The target was a SIMPL domain-containing protein from Bacillales.

Target sequence: MFNPNAHQLSCNSFRVITVTGNGKVAVQPSYVELQLEVITEGKDVSKAQQENANIMNRVIQSILSLNIPRENIQTAAYNIVPNYDYIEGKQVFRGYEVTNALTVKVKDTSQVGTVIDTAVKNGANRVSGLQFKIENGEFYYQQALSIALHDAQMKAKTIAETMRLPMLPQPIEIVEESNAGPVLYKTVAMAEQNISTPIEQGQITISATLRVKFQY

Starting nanobody (VHH), numbered sequentially along the chain: QVQLVETGGGLVQPGGSLRLSCTASGFLDGGGAYNWVRQAPGKGLEWLSGIELLLDRTYYADSVKGRFTISRDNAKNTLYLQMNSLQPDDTAVYFCAKDSNGILIGRGLKGLDIWGQGTQVTVSS

Here is the predicted structure of the unmutated complex.
């Protein structure tokens, strides 16, 4: 009787274990980014633009007075469009709308409400784009990738040991999976968070997912 | 998509009070800013009030500050506009509108992209 396991020990280049590895890193937000907008209207576009500039200067000064550095205040948009009312079936010219927008980076996340209230008091009339962010997000994503690969290796090891393979399988294909392009740094948008949920943890989770094939 | 439905309009005497309701399809905690806007006969749209849901902040046009109060009831998916000391020039169709891209109230019509059908308020003797 020859060795009954000789066929099980043969190397087969088509034998694979495919697993998904997941890694997560929890990080405190390091800043908040938002847009502050000044919108003025008038039939005289030049006057509406001058009013807009005066108001925006007051908004900027009010934010600087909160110890936000000028480098954290950047122009995001400047637009002029005609506006119309719809009155009794007719389109009636209302005037020109001048929109000037800033992106503001707030490093002290507890100060966000004060920044917004101060800007609105001084003439900002729309606030948008509020996001909690982290500096060095790529660094933490690389940590998540490392954890994800380790997770995949442990899964493959468990499967290989259960199969009683004589050696640990080697990776032959690693695929980094992305679920929406630039959302690799999963931030919790303020509009999507209820006070009860984000406050309890106070962290942003950065996740990585790898699909890994192991040859055995 | 959020859909908005206004109710509570009607006829009221000068000096009277009225509470408008705006019921949203879906959860109010989905973000954005909700607003009340009106259009008087023969006039354009006038922004009145807004509420931002995350920081729970409210804003009012100068023309209604002190007389109108915006509020919400998340359990009922409903926004309210309490209107006091109503005068004949408050006669208008009142709309509930949402700025789904803004986190806070725009003090104006900019960004309002979801509108209800409106409810008529008439103030007369």
């Amino acid at each position: 009787m020859f060795n009954p396991n000789a066929h099980q020990l043969s190397c087969n280049s088509f034998r694979v274990i495919t697993v998904t590895g997941n890694g997560k890193v929890a990080v405190q937000p390091s800043y908040v980014e938002l847009q502050l907008e000044v919108i003025t209207e008038g039939k005289d576009v030049s006057k509406a633009q001058q009013e807009n500039a005066n108001i925006m200067n007051r908004v900027i000064q009010s934010i600087l007075s909160l110890n936000i550095p000028r480098e954290n205040i950047q122009t995001a948009a400047y637009n002029i469009v005609p506006n119309y009312d719809y009155i009794e079936g007719k389109q009636v010219f209302r005037g020109y709308e001048v929109t000037n927008a800033l992106t503001v980076k707030v490093k002290d996340t507890s100060q966000v409400g004060t920044v917004i209230d101060t800007a609105v008091k001084n003439g900002a009339n729309r606030v948008s784009g509020l996001q909690f962010k982290i500096e060095n997000g790529e660094f933490y994503y690389q940590q998540a990738l490392s954890i994800a690969l380790h997770d995949a290796q442990m899964k493959a090891k468990t499967i290989a040991e259960t199969m009683r393979l004589p050696m640990l399988p080697q990776p032959i294909e690693i695929v980094e999976e992305s679920n929406a392009g630039p959302v690799l740094y999963k931030t919790v948008a303020m509009a999507e968070q209820n006070i009860s949920t984000p406050i309890e943890q106070g962290q942003i989770t950065i996740s990585a997912t790898l699909r890994v094939k192991f040859q055995y | 998509q959020v859909q908005l439905v206004e109710t509570g309009g009607g006829l009221v005497q000068p000096g009277g009070s009225l509470r408008l309701s705006c019921t949203a399809s879906g959860f109010l905690d989905g973000g954005g800013a909700y607003n009340w806007v009106r259009q008087a006969p023969g006039k354009g749209l006038e922004w009145l009030s807004g509420i931002e849901l995350l920081l729970d902040r409210t804003y009012y046009a100068d023309s209604v500050k002190g007389r109108f109060t915006i509020s919400r009831d998340n359990a009922k998916n409903t926004l309210y506009l309490q209107m006091n000391s109503l005068q004949p020039d408050d006669t208008a169709v009142y709309f509930c509108a949402k700025d789904s891209n803004g986190i806070l109230i725009g003090r104006g019509l900019k960004g309002l992209d979801i509108w209800g059908q409106g409810t008529q308020v008439t103030v007369s003797s």

All structures were modelled, and the effects on binding were predicted from those models rather than measured.

## Variant 1: R57A

The CDR2 swap R57A was disfavored by the calculation, so the starting nanobody remained the working design. Binder R57 had rested against target D117 and formed a salt bridge with it. Alanine has neither the reach nor the charge for that pairing, which probably explains why the variant could not be placed reliably on the target.

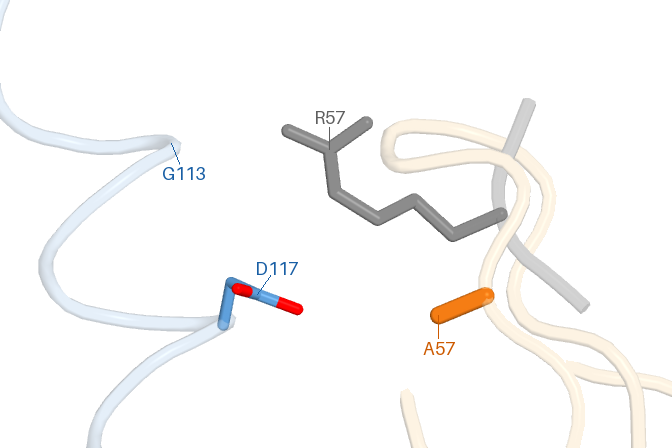
R57A is shown with the old side chain in gray, the new one in orange, and target G113 and D117 in blue. Throughout, dashed lines are the polar contacts of just the one model drawn; some don't hold up in repeat predictions, and the text doesn't count them.

## Variant 2: I103Q, L104W

Two CDR3 swaps, I103Q and L104W, were together strongly disfavored and were dropped. Binder I103 had packed against target S128, while binder L104 had contacted target V127 and shared a backbone hydrogen bond with it. The variant had no dependable pose. Either the polar glutamine or the bulky tryptophan could have disturbed the fit along this target strand.

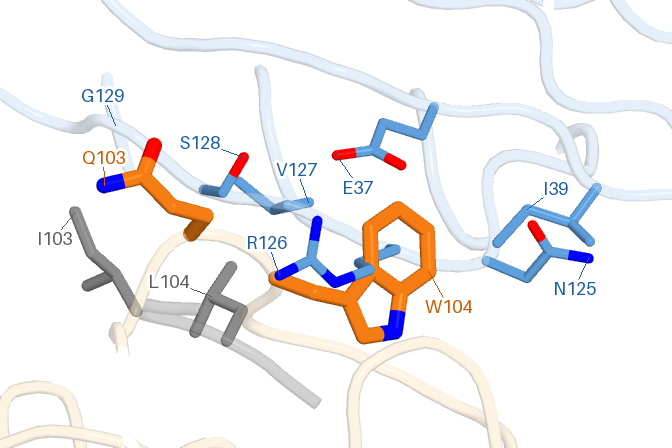
I103Q and L104W are laid onto the earlier pose, beside target N125, R126, V127 and S128.

## Variant 3: D29E, L55V, G106E

The calculation strongly disfavored the combination of D29E in CDR1, L55V in CDR2 and G106E in CDR3, leaving the working design unchanged. Binder D29 had made no consistent contact, and binder L55 and G106 had only grazed target I116 and N125, respectively. Such sparse contacts did not explain the size of the setback or the lack of a credible pose.

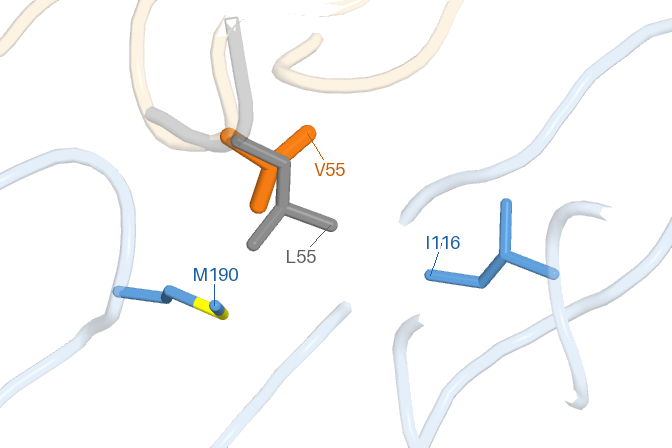
L55V is superimposed on the earlier pose, with target I116 and M190.

## Variant 4: Y59H, N101I, I103Y

Y59H in CDR2, combined with N101I and I103Y in CDR3, was also strongly disfavored and set aside. Binder Y59 had lain against target V120 and binder I103 against target S128, whereas binder N101 had lacked a stable partner. No reliable pose emerged. A poorer nonpolar match at position 59 or crowding at 103 was plausible, but the swaps were not separated.

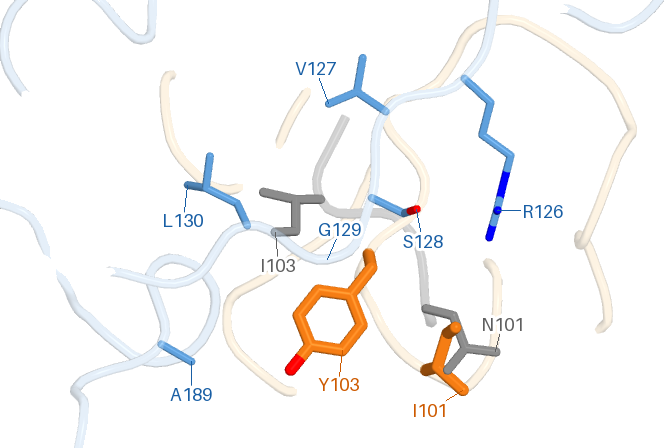
I103Y and N101I are placed on the earlier pose, with the target stretch from R126 to L130.

## Variant 5: G102A, G108A

The CDR3 pair G102A and G108A was favored, and this variant became the working design. Neither glycine had made a lasting contact. Binder A102 now brushed target R126, V127 and S128, and binder A108 lightly touched target I39 and N125. Binder K110 exchanged its hydrogen bond to target T99 for packing and stopped packing against target R126. The added methyl groups may have filled small gaps or restrained the loop, though neither swap could be credited alone.

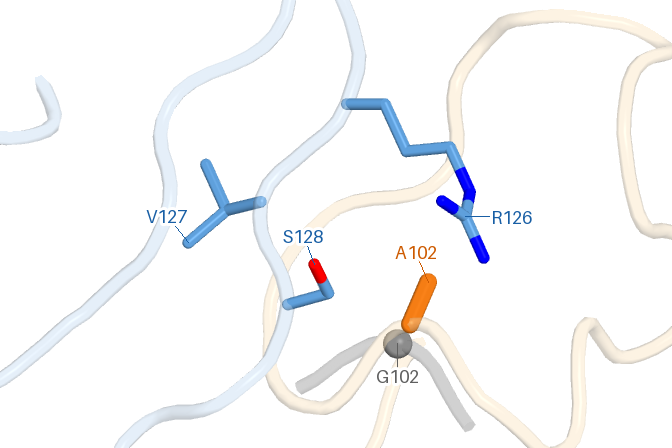
G102A is shown beside target R126, V127 and S128.

## Variant 6: G32S, A102G, L104T

The calculation was essentially indifferent to G32S in CDR1 with A102G and L104T in CDR3, and the swaps were not kept. In the working design, binder L104 lay against the nonpolar target residues I116, V127 and L130; in the shifted pose, threonine only skimmed target N125 and R126. Contacts at binder positions 32 and 102 were unchanged. Binder R107 lost its backbone hydrogen bond to target N125, but binder L55 gained packing against target G113 and I116, as did binder I105 against target V120. These gains may have offset the losses.

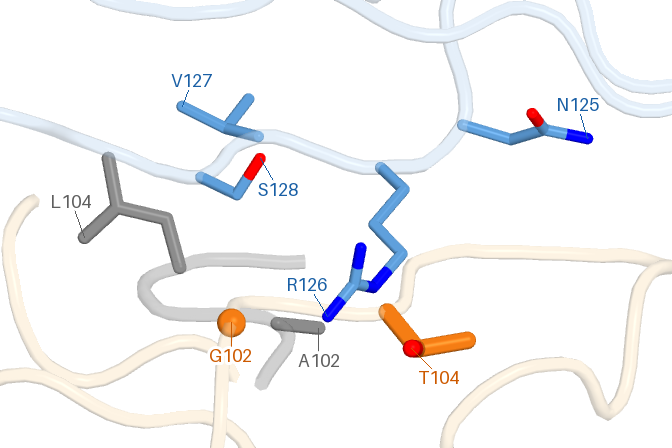
L104T and A102G appear with target N125 through S128, the old binder laid onto the new pose.

## Variant 7: G31F, A108G

Pairing G31F in CDR1 with the CDR3 reversion A108G was strongly disfavored, so the working design stood. Binder G31 had had no regular partner, and binder A108 had made only light contact with target I39 and N125. The variant's placement was uncertain. Added bulk in CDR1 or renewed flexibility in CDR3 could have contributed, but the contacts did not settle the cause.

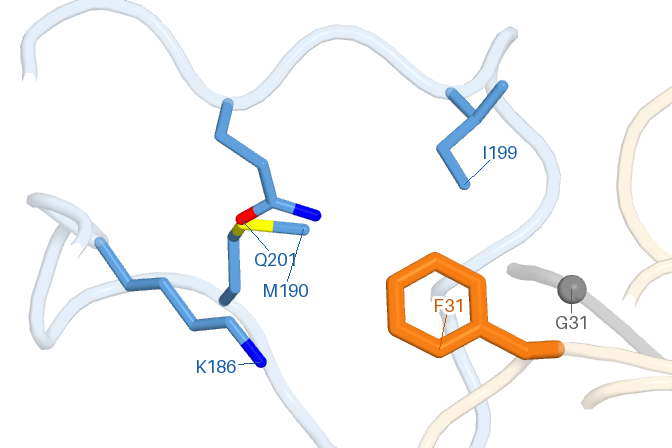
G31F is shown with target K186, M190, I199 and Q201.

## Variant 8: I105A

The single CDR3 swap I105A was disfavored and discarded. Binder I105 had shared a backbone hydrogen bond with target V127, whereas alanine held no persistent contact. As the pose moved, binder I103 packed against target V127, and binder L104 left target I116 and gained target V120. Alanine has the same backbone groups as isoleucine, so the larger, branched side chain probably helped hold the loop in position for pairing.

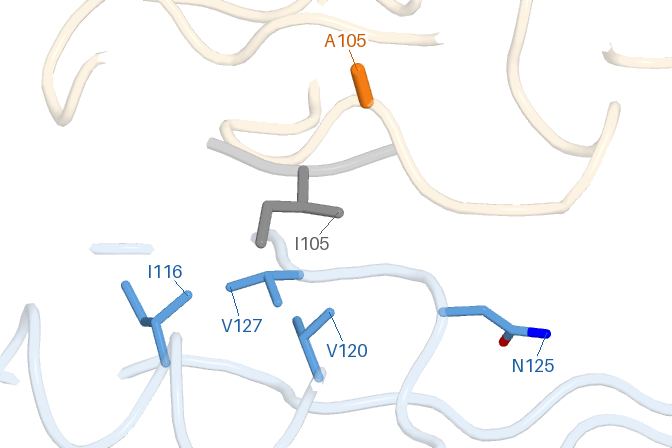
I105A is shown with target I116, V120, N125 and V127.

## Variant 9: G31F, L104I, I105V

The calculation disfavored G31F in CDR1 together with L104I and I105V in CDR3, and none was carried forward. In an altered pose, binder F31 just reached target K186. Binder I104 retained packing against target V127 but not I116 or L130, and binder V105 grazed target N125 without the former backbone bond to V127. The backbone bond from binder R107 to target N125 also disappeared, as did the packing of binder K110 against target T99. New packing between binder I103 and target V127 apparently did not compensate.

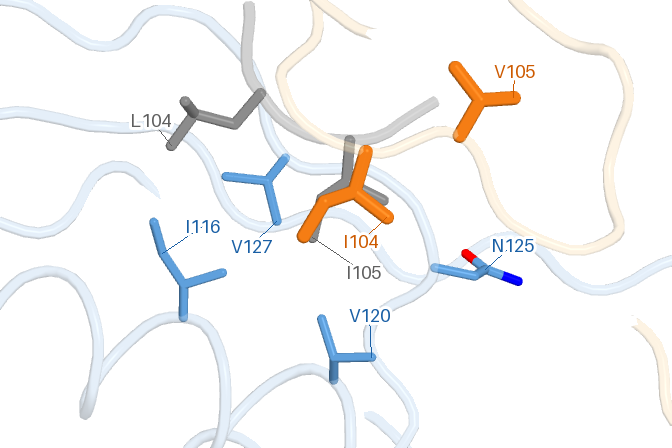
L104I and I105V appear with target I116, V120, N125 and V127, the old binder superimposed on the new pose.

## Variant 10: L104T

On its own, the CDR3 swap L104T was neither favored nor disfavored and was not adopted. The pose shifted, and threonine lay against target R126 in place of leucine's three nonpolar partners. Binder G32 gained a backbone hydrogen bond with target M190, and binder A102 packed against target S128. However, binder R107 lost its backbone bond to target N125, and binder K110 its packing against target T99. One like-charge approach, binder K110 to target R126, gave way to another, binder R57 to target K121. The changes seemed to cancel.

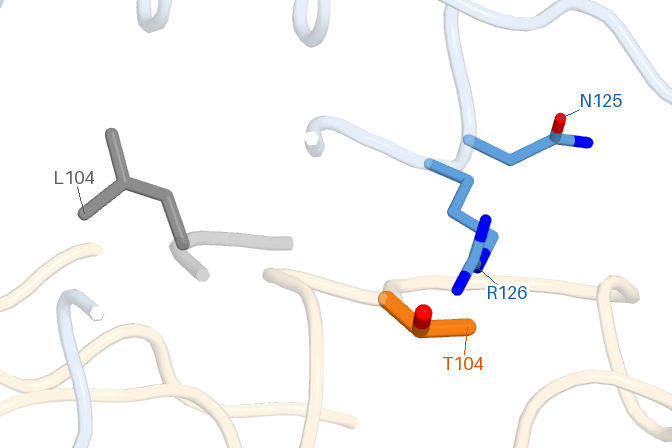
L104T is shown beside target N125 and R126, with the old binder laid onto the new pose.

## Variant 11: A33S, A102G, I105V

A33S in CDR1, with A102G and I105V in CDR3, was favored by the calculation, and all three entered the working design. Binder position 33 still had no steady partner, and position 102 kept its light contacts. In the shifted pose, binder V105 packed against target V120 and N125, and its backbone bonded to N125 where isoleucine's had bonded to V127. Binder G106 also gained a backbone bond to target N125, while binder R107 lost its own.

Binder L104 moved off target I116, but binder K110 gained a salt bridge with target E37 and packing against target R126. The benefit may have come from realigning CDR3 along the target strand. It could not be assigned to I105V alone, which had also appeared in a disfavored combination.

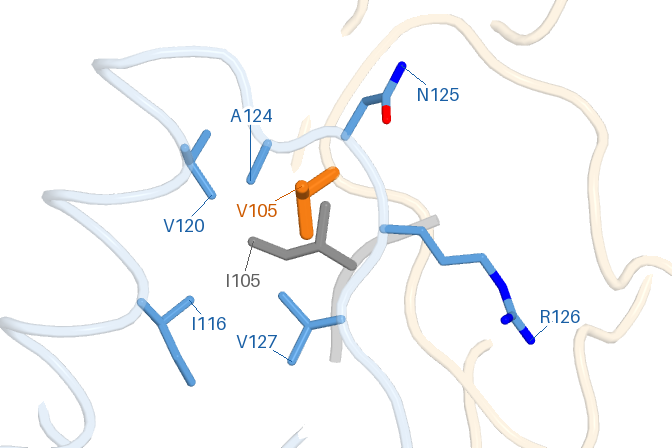
I105V is shown with target I116, V120 and A124 through V127.

## Variant 12: I103E

The CDR3 swap I103E was strongly disfavored and was not retained. Binder I103 had formed a backbone hydrogen bond with target V127, and the glutamate variant yielded no trustworthy pose. Although target R126 lay nearby, a negative charge evidently brought no net benefit. Glutamate is costly to remove from water and less suited to an extended strand than isoleucine, and either property could have undermined the pairing.

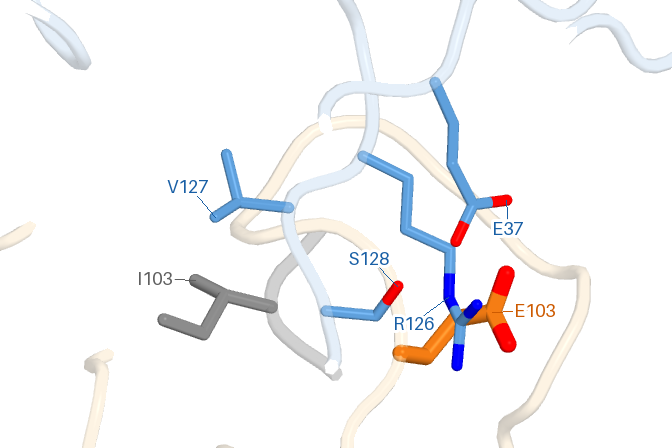
I103E is laid onto the earlier pose, with target E37, R126, V127 and S128.

## Variant 13: K110T

K110T in CDR3 made little difference to the calculation, so lysine stayed. Binder K110 had formed a salt bridge with target E37 and packed against target I39, T99 and R126, bringing its charge close to that arginine. Threonine kept the I39 contact and hydrogen-bonded to target E97. The new bond and relief from repulsion may have balanced the lost salt bridge and packing.

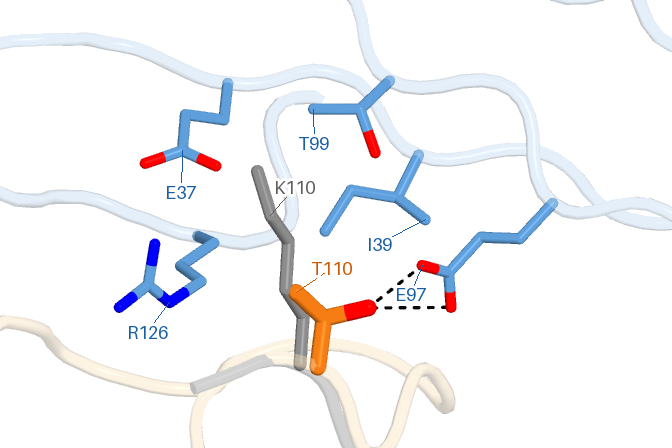
K110T is shown among target E37, I39, E97, T99 and R126.

## Variant 14: I103V, V105I, G106H

The CDR3 swaps I103V, V105I and G106H came out about level with the working design, which was retained. Despite a change in pose, binder V103 and I105 preserved the backbone bonds to target V127 and N125, respectively, and I105 extended its packing to target R126. Binder H106 rested against target N125 instead of bonding to it, while binder N101 gained a backbone bond with target G129. Exchanging one β-branched nonpolar residue for another appeared compatible with the strand pairing.

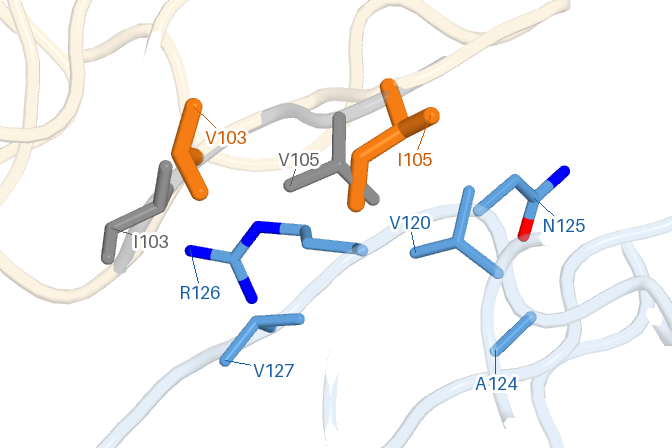
V105I and I103V are shown with target V120 and A124 through V127.

## Variant 15: L104T

Applied to the working design from variant 11, L104T in CDR3 was favored and kept. Here binder L104 already lay against target R126, and threonine preserved that packing while adding a hydrogen bond to it. Binder L55 gained packing against target F132, and binder N101 a backbone bond with target G129. Binder G106 lost its backbone bond to target N125, and the like-charge approach of binder K110 to target R126 disappeared. The same swap had been neutral when it displaced leucine from a nonpolar patch, which suggests that its value depended on which surface the position faced.

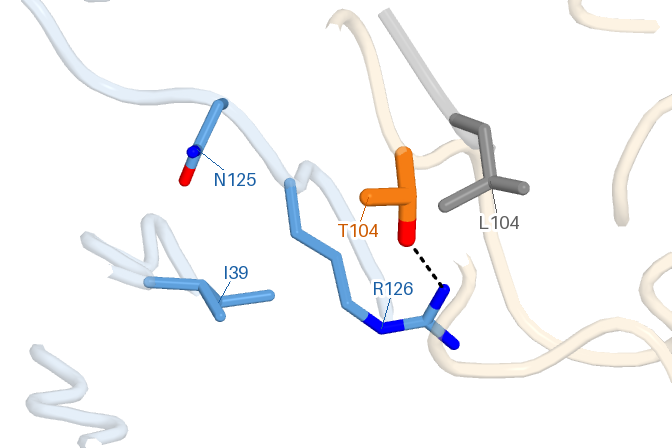
L104T is shown with target I39, N125 and R126.

## Final design

Variant 15 was the best overall and was strongly favored over the start, although its predicted interface was only moderately confident. It carried A33S, L104T, I105V and G108A, with position 102 back at glycine.

Final sequence: QVQLVETGGGLVQPGGSLRLSCTASGFLDGGGSYNWVRQAPGKGLEWLSGIELLLDRTYYADSVKGRFTISRDNAKNTLYLQMNSLQPDDTAVYFCAKDSNGITVGRALKGLDIWGQGTQVTVSS

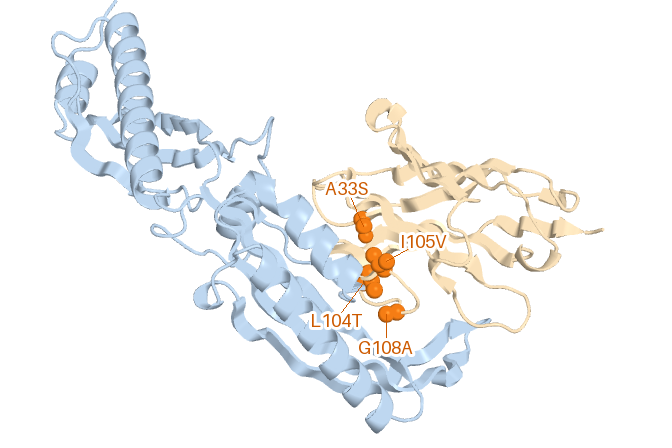
The whole final complex is shown with the target in pale blue, the binder in pale orange and the side chains that differ from the start as orange spheres.

## What the target wants from a binder

The predictions favored a CDR3 whose backbone paired with the target's, joining binder N101, I103 and V105 to target G129, V127 and N125, respectively. Isoleucine or valine suited binder positions 103 and 105. Between them, a small polar threonine was preferred once position 104 faced target R126, which also formed a salt bridge with binder D99. Binder A108 and K110 covered target I39, and position 110 accepted either lysine or threonine, each with an acidic target partner.

In CDR2, the predictions favored a long, positive side chain at binder position 57, opposite target D117. The final model also placed binder Y59 against target V120, and binder L54 and L55 against target L130 and F132. This suggests a need for aromatic or aliphatic groups there, although none of the three was tested alone.

The clearest swaps to avoid were glutamate at binder position 103 and alanine at 57 or 105. Glutamine or tyrosine at 103, tryptophan at 104, glutamate at 106 and phenylalanine at 31 occurred only in disfavored combinations, so the predictions argued against them less directly.